Q: What is the target?

A: It is the [ribosomal protein bS18]-alanine N-acetyltransferase from Thermodesulfobacteriota, or possibly one domain of it.

Q: The target sequence is: MKWCLRQMTASDLPQVVAIERSCYPQPWSVDLFQREFDNPLAQLFVCACQDDVIGYLCLWNIAGEVEIHNVATSPQWQRKGVAALLMQALWDYIDKHQIVDRAFLEVRCSNHAAIHLYEKHLFRVTDCRKGYYSNGDGEDALLMCWQRTMD

The starting design, a 68-residue minibinder, is: MSRIRYIRRRLRRLRRRREDRGRPPSEKPGKMLRSMERILEKLESSDSENREELLDYIEDQIDELEEQ

Here is the predicted structure of the unmutated complex.
Amino acid sequence: MKWCLRQMTASDLPQVVAIERSCYPQPWSVDLFQREFDNPLAQLFVCACQDDVIGYLCLWNIAGEVEIHNVATSPQWQRKGVAALLMQALWDYIDKHQIVDRAFLEVRCSNHAAIHLYEKHLFRVTDCRKGYYSNGDGEDALLMCWQRTMD
Amino acid sequence: MSRIRYIRRRLRRLRRRREDRGRPPSEKPGKMLRSMERILEKLESSDSENREELLDYIEDQIDELEEQ
Repeated sequence: MKWCLRQMTASDLPQVVAIERSCYPQPWSVDLFQREFDNPLAQLFVCACQDDVIGYLCLWNIAGEVEIHNVATSPQWQRKGVAALLMQALWDYIDKHQIVDRAFLEVRCSNHAAIHLYEKHLFRVTDCRKGYYSNGDGEDALLMCWQRTMD
Repeated sequence: MSRIRYIRRRLRRLRRRREDRGRPPSEKPGKMLRSMERILEKLESSDSENREELLDYIEDQIDELEEQ
């Protein structure tokens, strides 16, 4: 047994913040992560290998609409299936919470690996926010959506 | 002025200020501010058991980001 999926706890934060800082040029602060524990809409998950946090997922459930706010994998664990396991946390949550009928995320249009992963999990592109930021990296953002089907 | 309308005005001002400084929308604080605007829209259109708790949370985040 190599990896486990569980809810994030405050004791995970030093490792979560270290991953966040390694993955993003504008990382969430430790205070922002701590405040998410007080957010009644938030669900926070980690993927752990024994005592090591190797990835995390933060989502908000807004009256049955789930938004993925943060997802990251430790750089040394990338491309080894950790992100797919974090998506399993999302599906376990959605299965447990039948009120959820849609899930959304935003992704840079150049992030082809993430887009491919989300498409494998039945997210579809539903909108593109063109020219949203024209400065330097002001690239388009894709809105991707999963919708629960009711036959 | 209703609490929701006041908070929405503060939130929009903060988001515009960050955009005017050239911050991309995929930046995490920017994404969070947009999601909080969606929460306010839902609170205006329907009742929520967590209304005051959500408004308190949003105000706390606005206060924190304004100090930065």

Where does it sit?

A: The binder's second helix lies across target Trp28, Trp60 and Ile62, beside the acidic Glu65, Glu67 and Glu106. Its third helix meets target Arg35 and the loop from Asn39 to Leu41, while a binder loop reaches target Tyr132. All structures and binding outcomes here are computed, not measured.

Q: Each candidate is compared with the reference, the best design so far. Does Glu27→Leu with Lys42→His outperform the start?

A: No, predicted performance is on par, so the start remains the reference. Binder Glu27 only grazes target Gln26, and leucine finds no lasting partner. In the second helix, His42 gives up lysine's salt bridge to target Glu65 but rests against Ile62 and Ala63, perhaps an even trade.

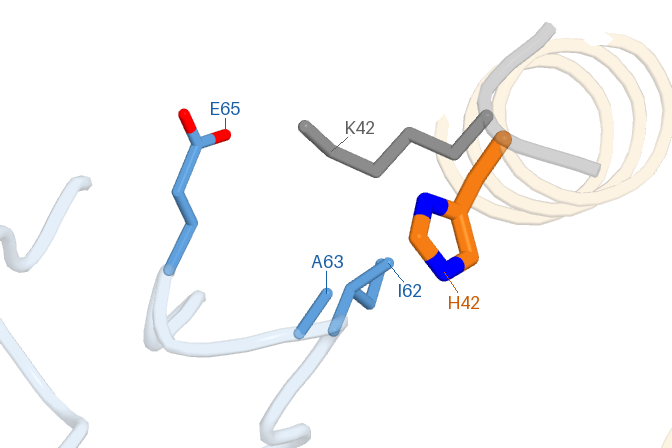
Lys42→His beside target Ile62, Ala63 and Glu65, with the old side chain gray, the new one orange and target residues blue. The close-ups each come from a single predicted structure, whose polar contacts are dashed; the text goes by what most predictions agree on, which may be fewer bonds.

Q: Does Glu53→Pro hurt or help?

A: Neither, in the prediction, and it is dropped. In the third helix, glutamate leans on target Pro40, while proline only brushes it. That contact seems to contribute little.

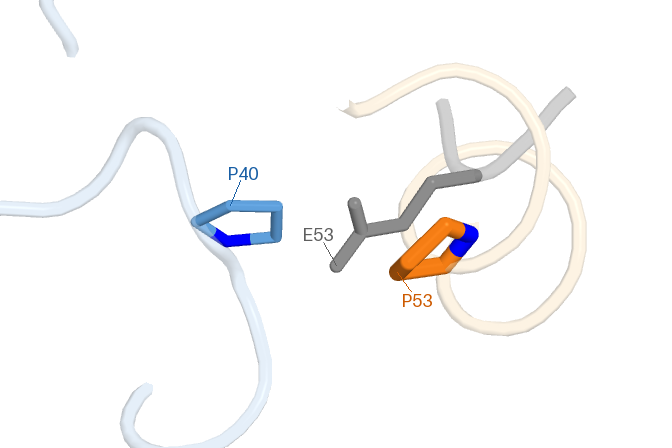
Glu53→Pro with target Pro40.

Q: Is Asn50→Leu likely to be harmful?

A: No, it is predicted to be neutral, and the reference stays. This loop asparagine has no stable contact, whereas leucine settles against target Pro40. Extra nonpolar contact here is apparently not enough to matter.

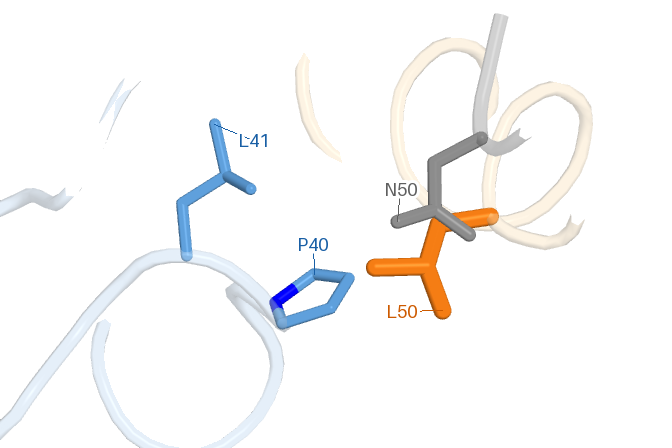
Asn50→Leu near target Pro40 and Leu41.

Q: What would you expect from Pro24→Val with Arg38→Glu?

A: Expect weaker binding, so neither is kept. Binder Pro24, in the loop, has no regular partner, but Arg38 in the second helix forms salt bridges with target Glu65 and Glu67. A glutamate there could be repelled. However, the candidate cannot be placed reliably, and either swap may be responsible.

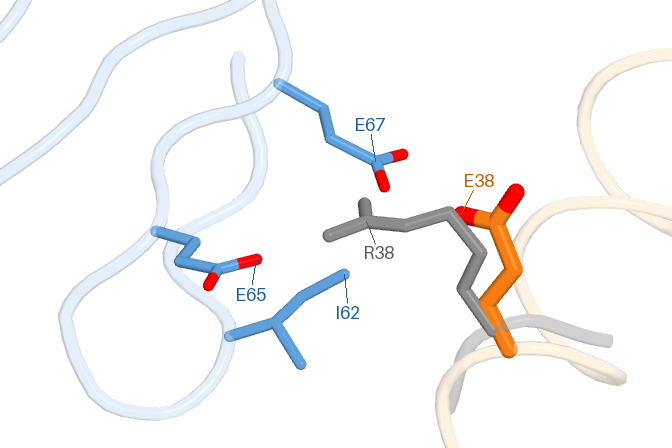
Arg38→Glu with target Ile62, Glu65 and Glu67.

Q: Is it correct that Ser26→Asp with Arg38→Met outperforms the reference?

A: Incorrect; it is predicted to underperform and is set aside. Binder Ser26 has no persistent contact to lose, while methionine cannot form the salt bridges of Arg38. With the binding arrangement uncertain, new contacts cannot explain the result.

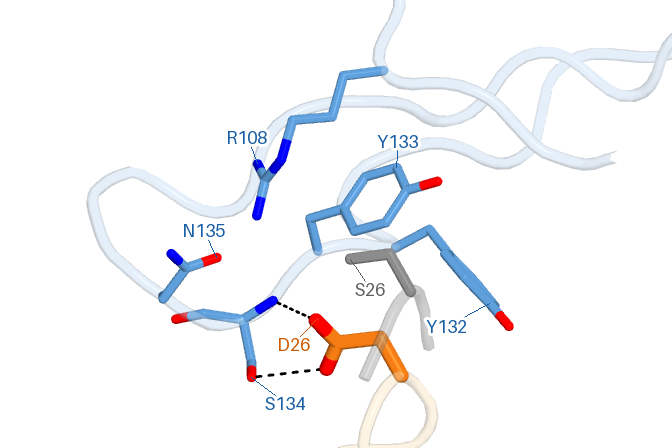
Ser26→Asp near target Arg108 and Tyr132 to Asn135.

Q: Does Lys31→Phe hurt or help?

A: It helps, by prediction, and becomes the reference. In the second helix, lysine hydrogen-bonds to the backbone of target Ile68. Phenylalanine instead lies against target Glu67, His69 and Glu106, and its backbone hydrogen-bonds to Tyr132. A broad ring plausibly fills this space better than a flexible chain, despite the acids nearby. Binder Lys42 also loses its salt bridge to target Glu65.

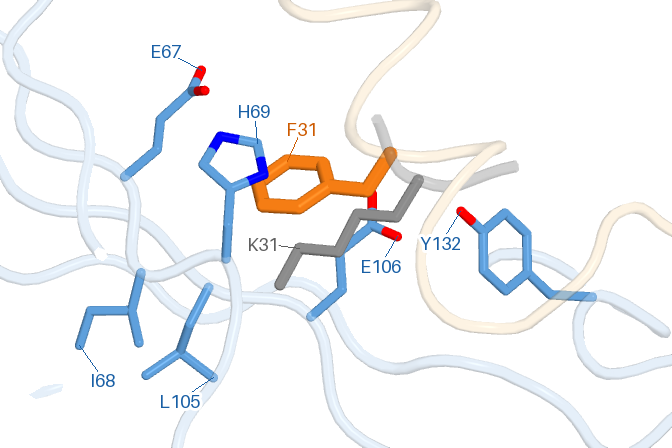
Lys31→Phe among target Glu67, Ile68, His69, Glu106 and Tyr132.

Q: Is Pro24→Ala with Arg38→Gln likely to be harmful?

A: Yes, predicted binding is far worse, and both are discarded. In the reference, binder Pro24 now makes a backbone hydrogen bond to target Ser134, and Arg38 pairs with target Glu65 and Glu67. Alanine may loosen the loop and glutamine removes a charge, but no dependable pose emerges and the effects cannot be separated.

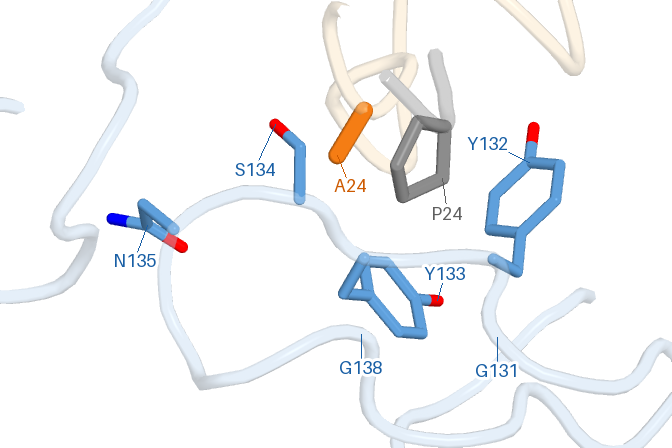
Pro24→Ala, overlaid on the earlier pose, near target Tyr132 to Asn135.

Q: What would you expect from Ser26→Tyr with Pro29→Thr?

A: Expect much stronger binding; both enter the reference. Binder Ser26 by now touches target Gln26, whereas tyrosine reaches Glu106, Arg108 and Ala141. Early in the second helix, Pro29 has no fixed partner and threonine just skims target Trp28. The large ring offers the more visible explanation, but threonine could also alter the helix, so the credit stays with the pair.

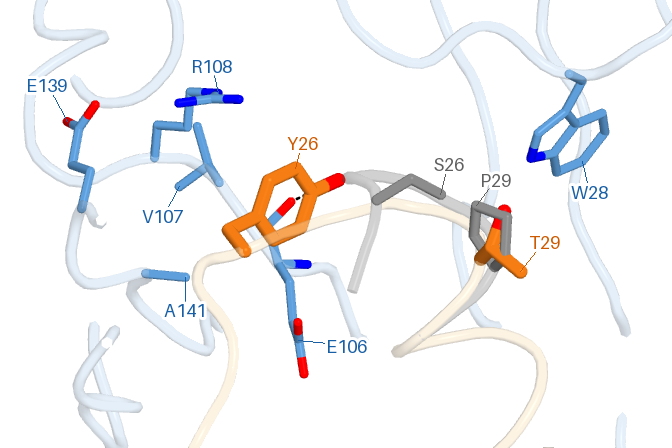
Ser26→Tyr and Pro29→Thr, with the old binder overlaid on the new pose, near target Trp28, Glu106, Arg108 and Ala141.

Q: Does Arg23→Gln outperform that reference?

A: No, it is computed to be on par and is left out. The loop arginine holds no consistent contact, and glutamine hardly reaches target Gln26, suggesting a peripheral position.

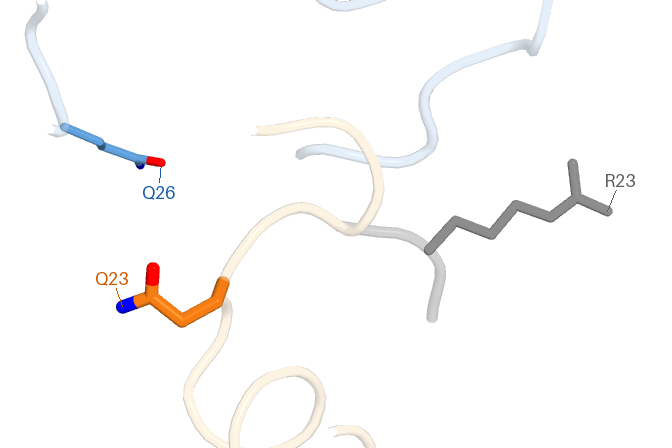
Arg23→Gln near target Gln26, with the old binder overlaid on the new pose.

Q: Do Tyr26→Ile and Arg34→Tyr together hurt or help?

A: They are predicted to hurt, so the reference stands. Isoleucine loses the ring's contacts with target Glu106, Arg108 and Ala141, and only grazes Tyr132. In the second helix, Tyr34 removes a like-charge encounter with target Arg129, but scarcely touches that residue and forfeits the salt bridge to Glu106. Either loss could matter.

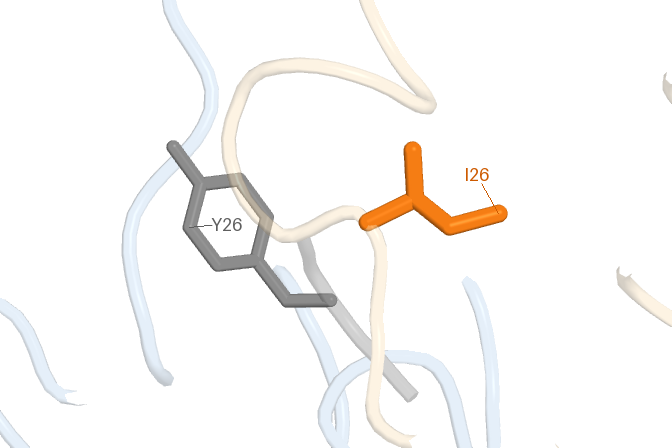
Tyr26→Ile, with the old binder overlaid on the new pose and no target residue close enough to draw.

Q: Is Glu64→Val likely to be harmful?

A: No, it is predicted to be beneficial and is carried forward. This third-helix glutamate forms a salt bridge with target Arg35 but also sits close to the negative Asp31. Valine stays against both without a charge, so relief from repulsion may outweigh the lost bridge. Binder Gln61 also gains a hydrogen bond to the backbone of target Leu32.

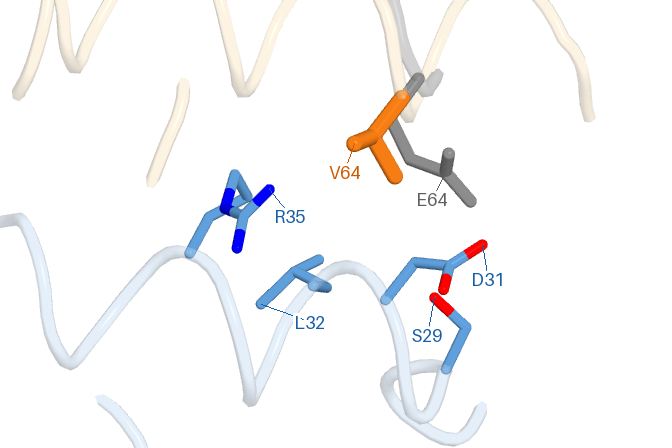
Glu64→Val with target Ser29, Asp31, Leu32 and Arg35.

Q: What would you expect from Gln61→Glu?

A: Probably weaker binding, so glutamine stays. From the third helix, it contacts target Leu32 and Arg35 and hydrogen-bonds to Glu36 and the Leu32 backbone. Glutamate has only a salt bridge to Arg35. The likely problem is that it lacks the amide's hydrogen-bond donor and brings negative charge toward target Glu36.

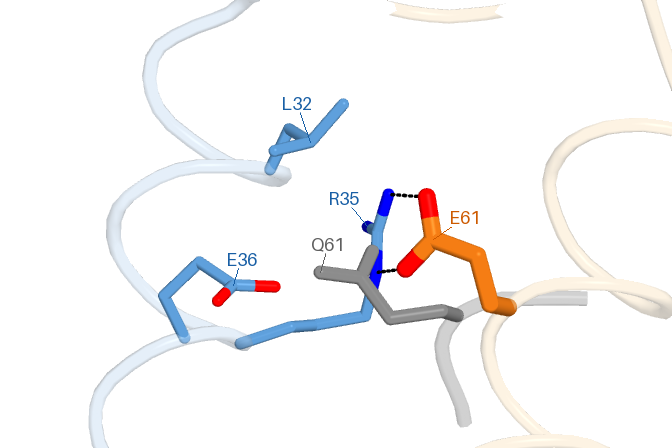
Gln61→Glu with target Leu32, Arg35 and Glu36.

Q: Is it correct that Glu19→Lys with Gln68→Glu outperforms the reference?

A: Correct, according to the prediction, and both are adopted. Position 19, in the first helix, has no sustained target contact with either residue. At the binder's tail, glutamine and glutamate both hydrogen-bond to target Ser29. The contacts do not explain the gain or show which swap supplies it.

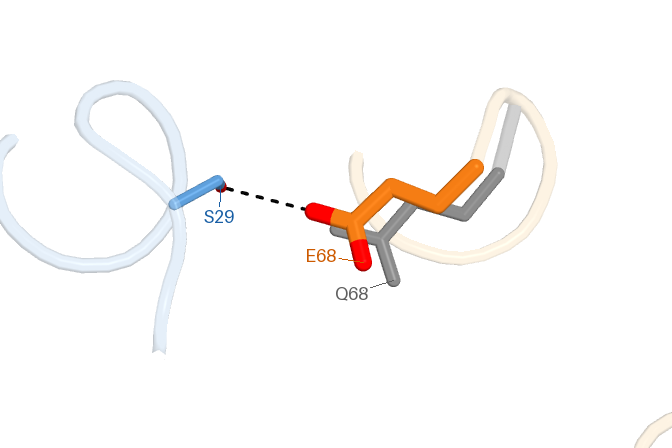
Gln68→Glu with target Ser29.

Q: Does combining Asn50→Leu and Glu53→Pro hurt or help?

A: Neither, as modelled, and the reference is unchanged. Both original binder residues now rest on target Pro40. Their replacements only brush it, with Leu50 also skimming target Leu41. As with the single swaps, this edge appears tolerant.

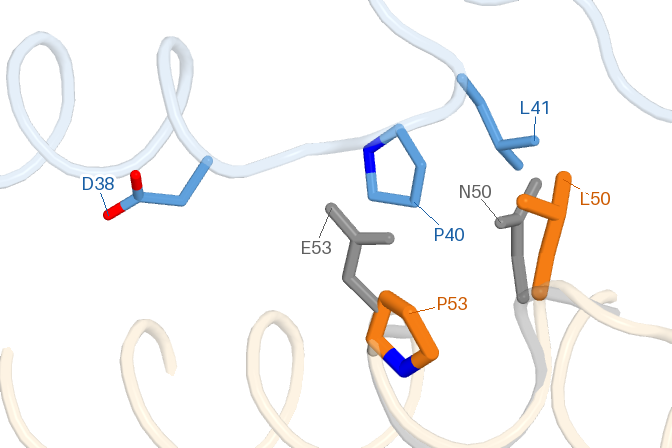
Glu53→Pro and Asn50→Leu near target Asp38, Pro40 and Leu41.

Q: Is Lys28→Arg with Arg38→Gln likely to be harmful?

A: No, the predicted effect is neutral, and neither is taken up. In the second helix, Arg28 retains lysine's salt bridge to target Glu20 and its contacts with Tyr24 and Asn70. It loses Trp28 but adds hydrogen bonds to Asn70 and the Gln26 backbone. Gln38 gives up the bridge to target Glu67 and finds no replacement. The changes may cancel, or Arg38 may matter little in this design; either way, it is not indispensable.

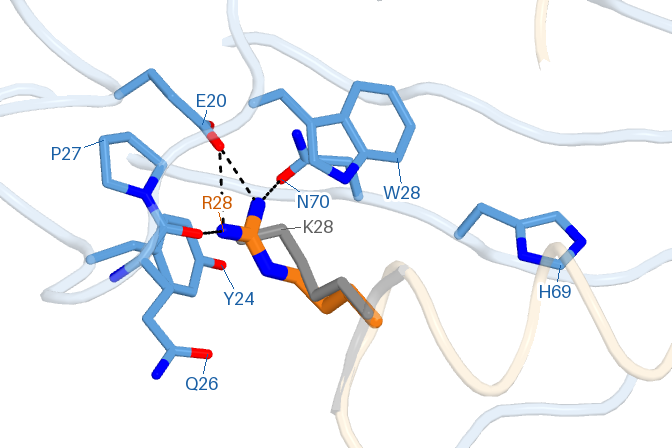
Lys28→Arg among target Glu20, Tyr24, Gln26, Trp28 and Asn70.

Q: What would you expect from Met32→Leu?

A: Expect weaker binding, so methionine is retained. Both side chains reach from the second helix to target Trp28, Leu32 and Trp60, so the partners alone do not explain it. Flexible, unbranched methionine may fit between the rings better than leucine.

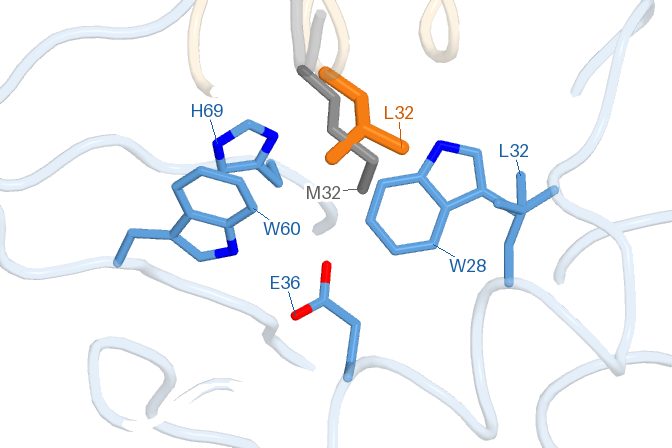
Met32→Leu with target Trp28, Leu32 and Trp60.

Q: Does Lys42→Tyr with Glu53→Pro outperform the reference?

A: No, it underperforms in the prediction and is dropped. Tyr42 keeps lysine's contact with target Ile62 and adds Ala63, while Pro53 slips to light contact with target Pro40 and Asp38. Binder Val64 also loses target Arg35. Because the proline appears neutral in earlier candidates, tyrosine is the likelier cause, though it is never tried alone.

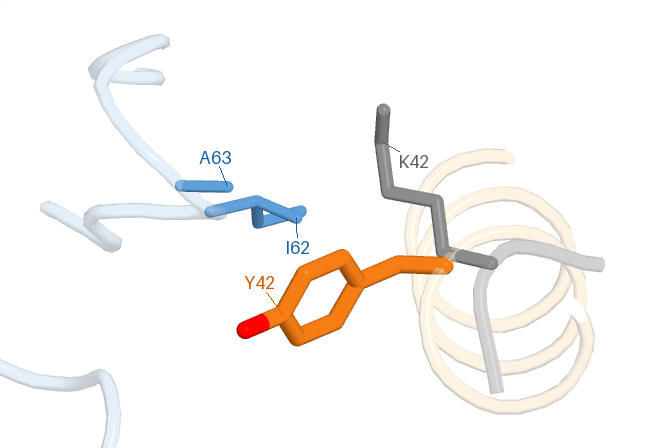
Lys42→Tyr with target Ile62 and Ala63.

Q: Does Ile39→Val hurt or help?

A: Neither; predicted binding is about level, so isoleucine stays. It spans target Leu41, Trp60 and Ile62 from the second helix, while the shorter valine reaches only Ile62. This hydrophobic patch seems to tolerate a little less filling.

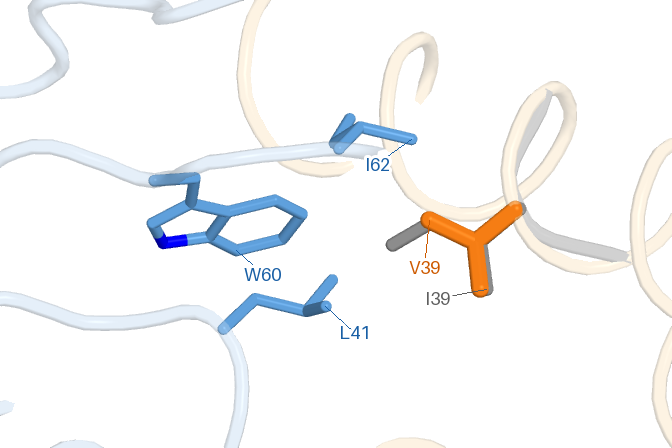
Ile39→Val with target Leu41, Trp60 and Ile62.

Q: Which design is best overall?

A: The one carrying Glu19→Lys, Ser26→Tyr, Pro29→Thr, Lys31→Phe, Glu64→Val and Gln68→Glu. It is predicted to bind far better than the start, with a confidently modelled interface.

Its sequence is: MSRIRYIRRRLRRLRRRRKDRGRPPYEKTGFMLRSMERILEKLESSDSENREELLDYIEDQIDVLEEE

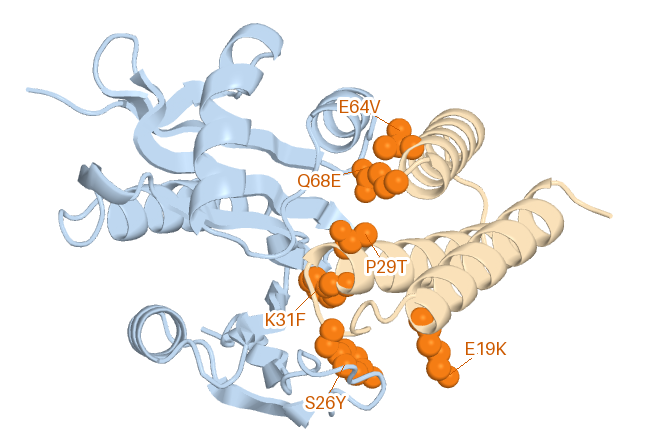
The whole final complex, with the target pale blue, the binder pale orange and side chains that differ from the start as orange spheres.

Q: What does this target want from a binder?

A: The predictions favor a second helix with phenylalanine at 31, against target Glu67, His69 and Glu106, and methionine at 32, between target Trp28 and Trp60. Binder Met36 and isoleucine or valine at 39 continue the nonpolar face. Positive residues at 28, 34 and 38 meet target Glu20, Glu106 and Glu67, though none is tested alone. The loop is favored with tyrosine at 26, accompanied by Thr29; the ring ends up against target Arg129, Lys130, Tyr132 and Ala141.

On the third helix, binder Tyr57 lies over target Arg35, Glu36 and Trp60, and the predictions prefer a hydrogen-bonding glutamine at 61 and an uncharged valine at 64. Lys19 and Glu68 are favored as a pair, for unclear reasons, while binder positions 23, 50 and 53 look permissive.

The predictions argue against leucine at 32 and glutamate at 61 or 64, where target Arg35 offers a salt bridge but has acidic neighbours. With less certainty, they also disfavor tyrosine at 42, replacing Tyr26 and Arg34 together, and changing Arg38 along with Pro24 or with an aspartate at 26.